# Mutating a minibinder against a Bacillaceae MOSC domain-containing protein

The starting design was a 93-residue minibinder that laid its β-sheet across a MOSC domain-containing protein from Bacillaceae. Binder Tyr14, Tyr16, Phe31 and Trp33 covered a patch around target Val109, Val130 and His131. Binder Leu39 rested near target Cys113, and salt bridges flanked the interface. All structures and binding outcomes here were computed, not measured.

Target sequence: MNGLINSIFVVDVAGSLPVSVQSVRAVPGKGLEGDRYYHKAGYWSHNGNLPRDVTLVDIETLERIEAEYNIAIEPGEHRRNIETKGIDLTALVGKKFQIGEITLQGIRVCEPCAHLVELTGKKQLLRGLVHSGLVAEILTDGVIHVGNQLK

Starting binder: MKVFNFKGFTVELYAYPGSDDDYTYYNAQYFLWYPDGDLLISGHISYDIEGDKVEVNFNPYDLDRVDEEFKEELKKELAKEVRKLVKKILKNR

Each trial mutated the parent, meaning the best design up to that point.

## Trial 1: Ser19 to Met, Leu39 to Tyr

Both were loop residues: Ser19 touched target Gly94, and Leu39 packed against target Cys113, Ala114 and Leu126. Predicted affinity decreased sharply, and no reliable pose emerged. Either larger side chain may have crowded its site.

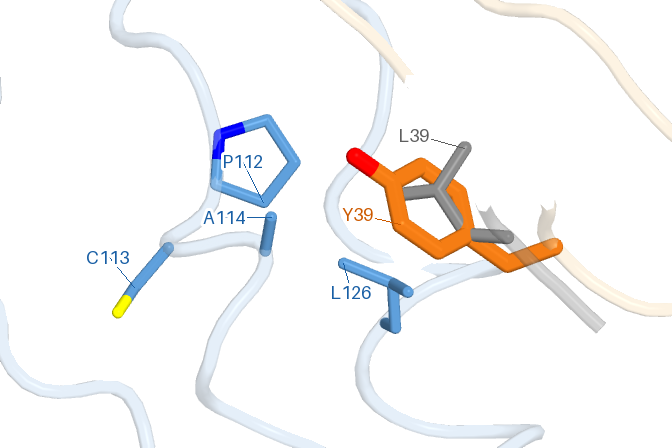
Leu39 to Tyr near target Cys113, Ala114 and Leu126, with the old side chain gray, the new one orange and target residues blue. Dashes in these pictures mark polar contacts in a single prediction; the description keeps to bonds found in a majority of the models.

## Trial 2: Tyr16 to Val, Phe58 to Ser

Tyr16, on strand 2, contacted target Val93, Val109 and His131 and hydrogen-bonded to the Val109 backbone. Phe58, on strand 5, grazed target Asn47. The variant was a far poorer predicted binder, with no dependable placement. Valine probably lacked tyrosine's reach, and losing Phe58 may have loosened the fold.

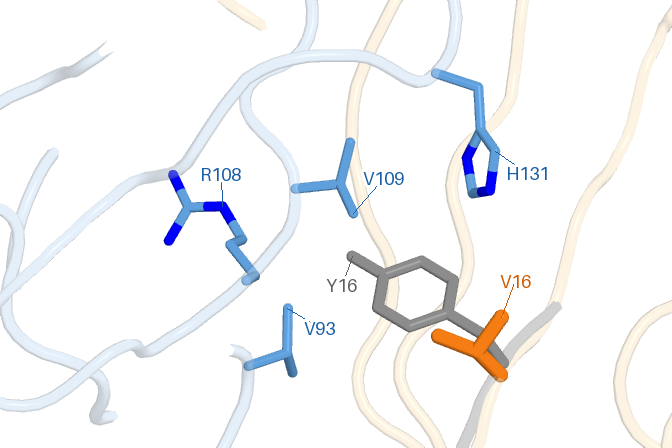
Tyr16 to Val, overlaid on the parent's pose near target Val93, Val109 and His131.

## Trial 3: Gln29 to Glu, Asn57 to Phe

On strand 3, Gln29 touched target Val109 and Glu111 and hydrogen-bonded to the Val109 backbone. Asn57, on strand 5, brushed target Asn47 and Gly48. The modelled interface improved, making this the parent.

Glu29 hydrogen-bonded to both the backbone and side chain of target His131, while Phe57 lay against target Gly48 and Asn49. Tyr16 also reached target Arg108. A carboxylate accepts hydrogen bonds well and a ring can cover exposed backbone, so either mutation could have helped.

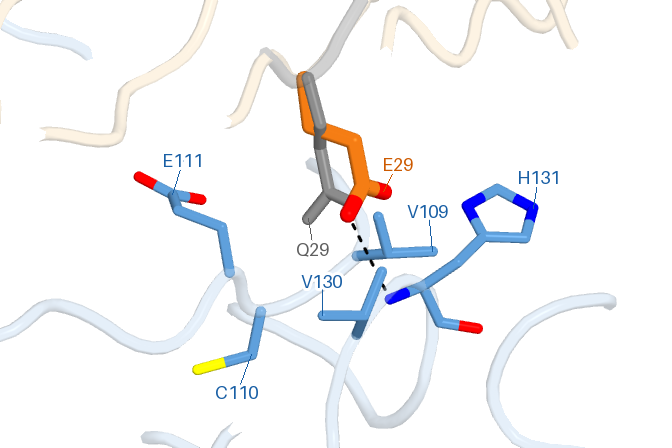
Gln29 to Glu among target Val109, Glu111 and His131.

## Trial 4: Asp22 to Gly, Ser46 to Val

Neither Asp22, in a loop, nor Ser46, on strand 4, made steady contact with the target. Predicted affinity increased, and both mutations were carried forward.

Val46 only grazed target Leu50, Gly22 made no lasting contact, and binder Asp20 lost its salt bridge to target Lys95. These contacts hardly explained the gain, though valine's preference for strands may have contributed.

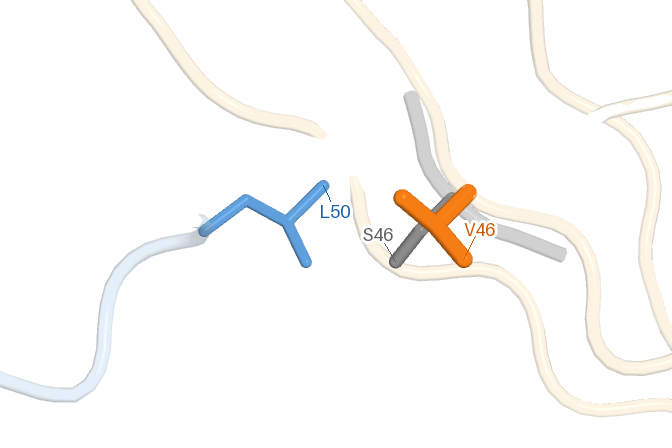
Ser46 to Val beside target Leu50.

## Trial 5: Ser42 to Phe, Gly43 to Lys

On strand 4, Ser42 hydrogen-bonded to the backbone of target Pro112, and Gly43 skimmed target Glu111. The modelled interface deteriorated badly, leaving the pose uncertain. Such a close approach probably left little room for bulky side chains.

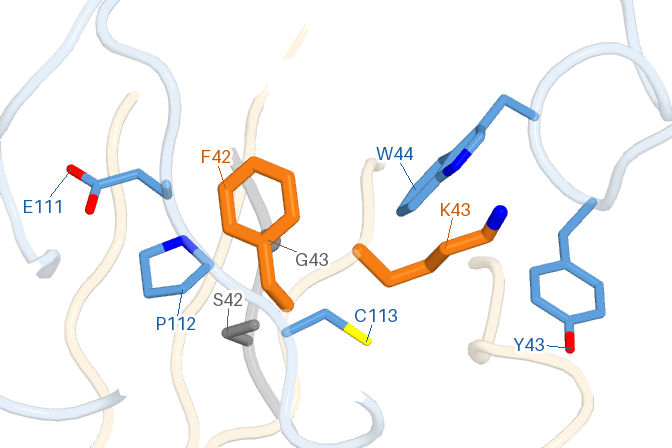
Ser42 to Phe and Gly43 to Lys near target Glu111, Pro112 and Cys113.

## Trial 6: Gly18 to Ser, Asp62 to Ile

In the loops, Gly18 lightly touched target Val93, Gly94 and Ile107, and Asp62 brushed target Ala114. The pair was predicted to be strongly deleterious.

Ser18 kept only a faint contact with Gly94 and Ile62 still grazed Ala114, but binder Leu39 lost target Cys113 and Ala114. Altered loop geometry may have disturbed that packing.

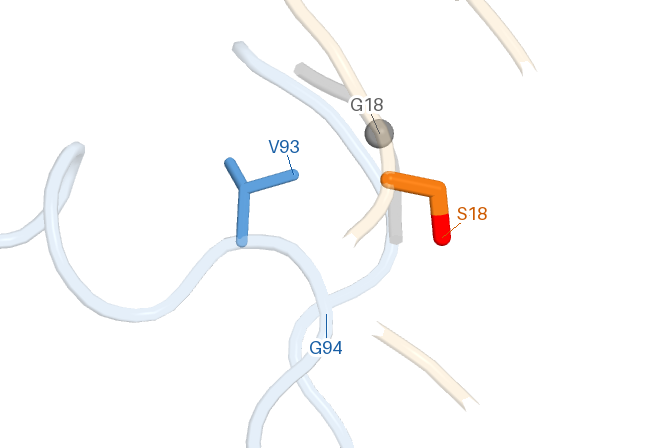
Gly18 to Ser beside target Val93 and Gly94.

## Trial 7: Tyr14 to Asn, Tyr16 to Gly

Tyr14 covered target Val130 and His131, next to Tyr16 on target Val93, Val109 and His131. The modelled interaction got much weaker. Asn14 retained only His131, and Gly16 had no steady partner. Removing both rings likely uncovered much of this hydrophobic patch.

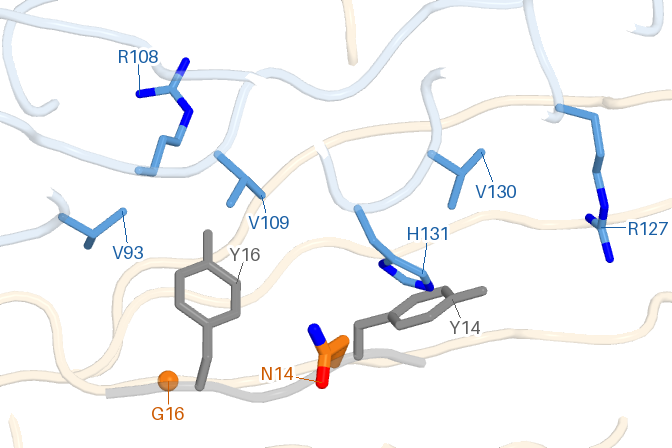
Tyr14 to Asn and Tyr16 to Gly around target Val93, Val109, Val130 and His131.

## Trial 8: Glu29 to Val, Val46 to Leu

Glu29 lay against target Val109, Glu111 and His131, hydrogen-bonding to the histidine despite Glu111's like charge. Val46 grazed target Leu50. Predicted affinity fell steeply.

Val29 lost His131, binder Tyr16 lost its hydrogen bond to Val109, and Leu46 added no contact. The lost polar interactions may have outweighed any relief of charge repulsion.

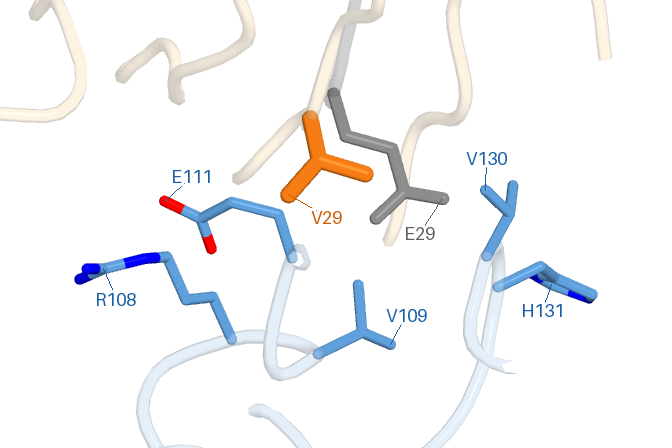
Glu29 to Val near target Val109, Glu111 and His131.

## Trial 9: Glu29 to Trp, His44 to Tyr

Glu29 was hydrogen-bonded to target His131, while His44, on strand 4, packed against target Leu50 and Arg108. This was a much poorer predicted binder.

The pose shifted, Trp29 touched only target Glu111, and binder Tyr16 and Ser42 lost their bonds to the target backbone. Tyr44 kept histidine's partners. The added bulk plausibly displaced the sheet.

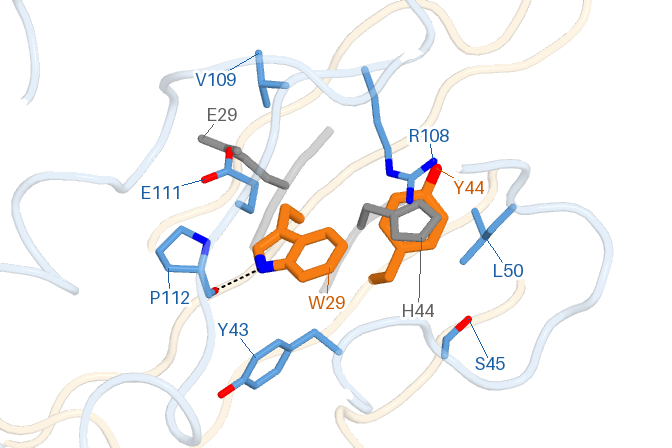
Glu29 to Trp and His44 to Tyr near target Leu50, Arg108 and Glu111.

## Trial 10: Asp20 to Ala, His44 to Lys

Asp20 rested against target Lys95, and His44 against target Leu50 and Arg108. The modelled interface deteriorated severely, and no convincing pose was found. Alanine removed a complementary charge, while lysine may have been repelled by Arg108.

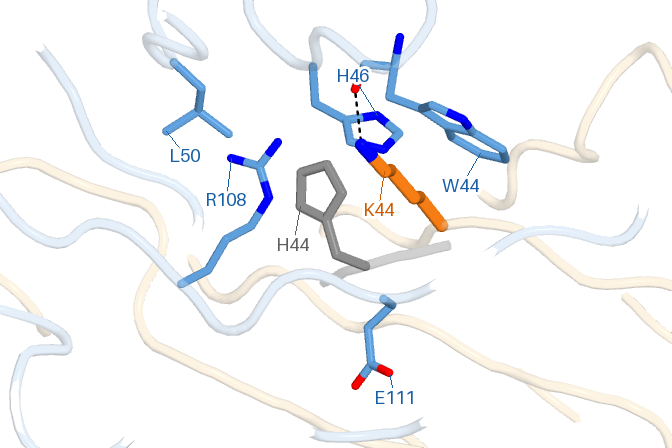
His44 to Lys near target Leu50, Arg108 and Glu111.

## Trial 11: Tyr16 to Thr, Arg65 to Gln

Tyr16 spanned target Val93, Val109 and His131, and Arg65, in a loop, formed a salt bridge with target Glu118. The modelled interaction got weaker.

Thr16 reached only Val93, and Gln65 had no steady contact. Both losses could have mattered, perhaps cushioned by new packing elsewhere, such as binder Asn27 against target Arg108.

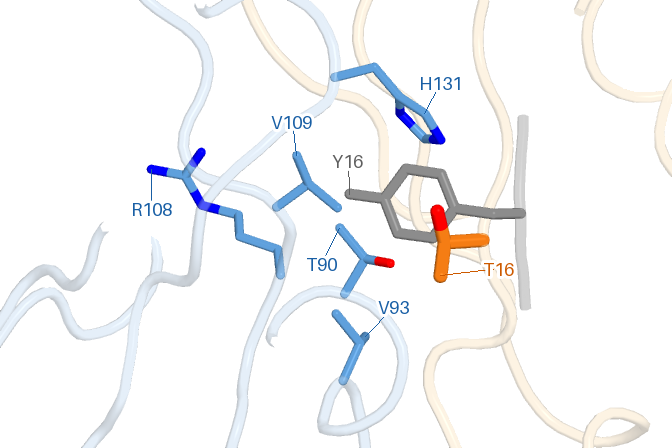
Tyr16 to Thr near target Val93, Val109 and His131.

## Trial 12: Glu29 to Tyr, Arg65 to Ile

Glu29 bonded to target His131, and Arg65 paired with target Glu118. A large decrease in predicted affinity followed.

Tyr29 preserved glutamate's packing partners and a hydrogen bond to His131, but Ile65 lost the salt bridge and binder Trp33 lost target Val130. A hydrogen bond at position 29 was apparently not enough by itself.

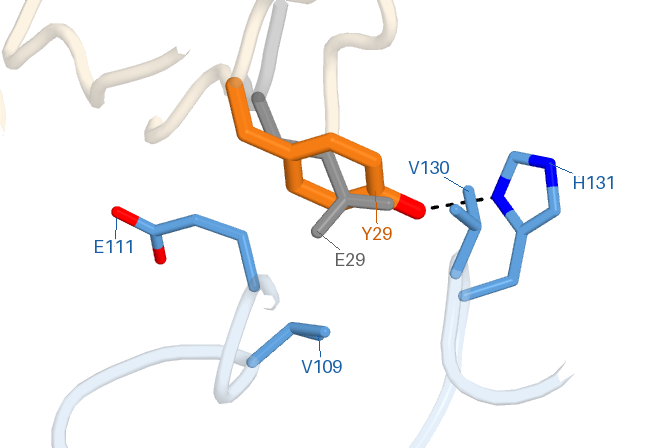
Glu29 to Tyr among target Val109, Glu111, Val130 and His131.

## Trial 13: Pro17 to Tyr, Leu40 to Ala

Pro17, on strand 2, barely reached target Val93, and Leu40, on strand 4, brushed target Ala114. The mutations were predicted to be highly deleterious.

Tyr17 added no contact and Ala40 lost its own. Binder Tyr16 lost Val93 and switched its hydrogen bond from target Val109 to His131, while Glu29 lost its bond to His131. The original residues may have helped position the sheet.

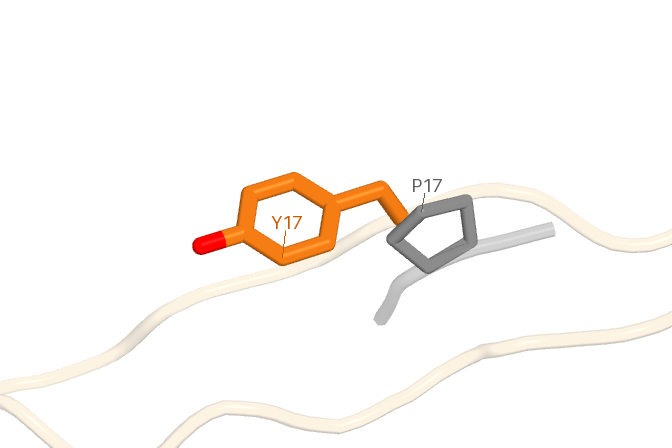
Pro17 to Tyr, with no target residue close enough to be drawn.

## Trial 14: Tyr16 to Phe, Leu39 to Ile

Tyr16 hydrogen-bonded to the backbone of target Val109, and Leu39 sat against target Cys113, Ala114 and Leu126. The modelled interaction became far weaker, without a trustworthy pose. The missing hydroxyl, isoleucine's different branching, or both could have been responsible.

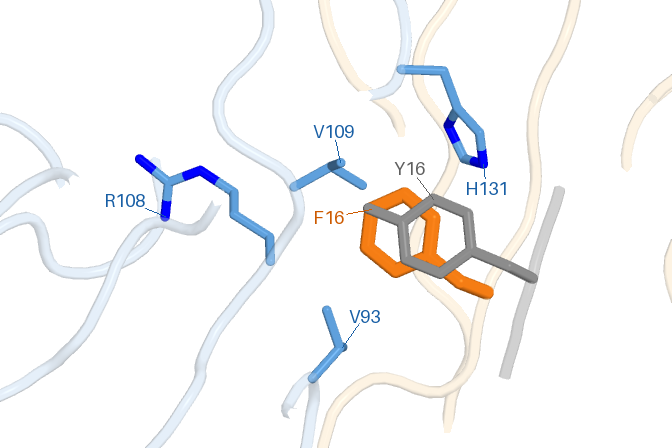
Tyr16 to Phe near target Val93, Val109 and His131.

## Trial 15: Tyr26 to Ala, Asn27 to Thr

On strand 3, Tyr26 had no steady target contact, and Asn27 hydrogen-bonded to the backbone of target Ile107. The variant was a better predicted binder and was kept.

Thr27 packed against target Arg108, Ala26 stayed off the interface, and binder Tyr23 gained target Gly94. Tyr16 moved its hydrogen bond from target Val109 to His131, and Glu29 lost Val109 and its bond to the His131 side chain. Strand-favoring threonine and the new packing may have outweighed those losses.

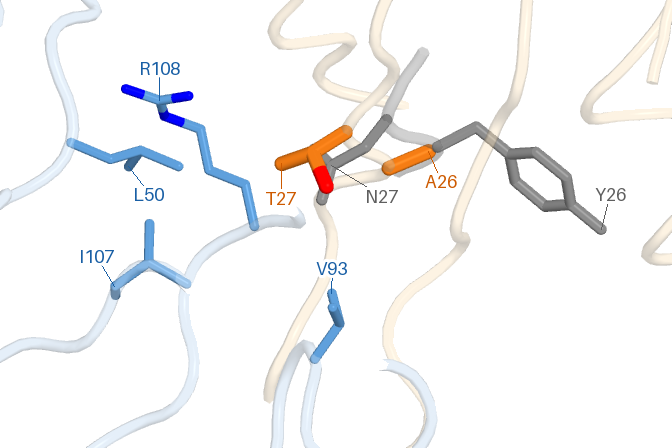
Asn27 to Thr and Tyr26 to Ala near target Val93, Ile107 and Arg108.

## The final design

The best design came from trial 15 and carried Asp22 to Gly, Tyr26 to Ala, Asn27 to Thr, Gln29 to Glu, Ser46 to Val and Asn57 to Phe. It was a far better predicted binder than the start, with a confidently modelled interface.

Final binder: MKVFNFKGFTVELYAYPGSDDGYTYATAEYFLWYPDGDLLISGHIVYDIEGDKVEVFFNPYDLDRVDEEFKEELKKELAKEVRKLVKKILKNR

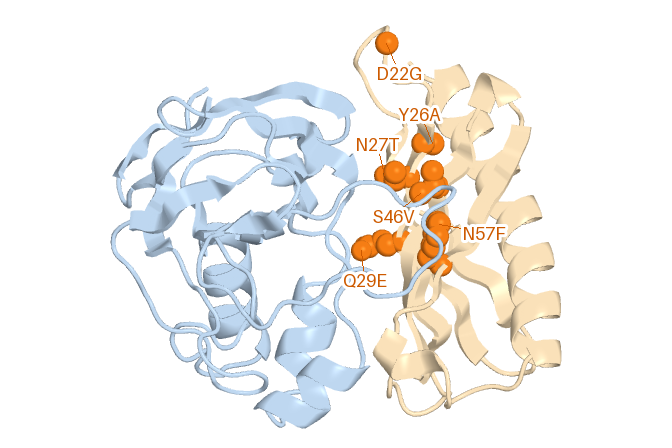
The final complex, with the target pale blue, the binder pale orange and side chains that differ from the start as orange spheres.

## What this target wants

Mutations came in pairs, so preferences at single positions remain inferences. The predictions favored aromatics at binder positions 14, 16, 31 and 33 over target Val93, Val109, Pro112, Val130 and His131, with tyrosine's reach and hydroxyl at 16. They also favored Leu39 against target Cys113, Ala114 and Leu126, Glu29 bonding to the target His131 backbone, and a small Ser42 bonding to the target Pro112 backbone.

At the edges, the best model placed binder Thr27 and His44 on target Arg108, Val46 on target Leu50, and Phe57 on target Gly48 and Asn49. Binder Glu12 and Asp38 paired with target Arg127 and Lys123.

The predictions argued against shrinking the tyrosines at 14 and 16, adding bulk at 29, 42 or 43, replacing Leu39, or putting a positive charge beside target Arg108. They also suggested caution with lightly contacting residues such as binder Pro17, Gly18 and Leu40, which may hold their neighbors in place.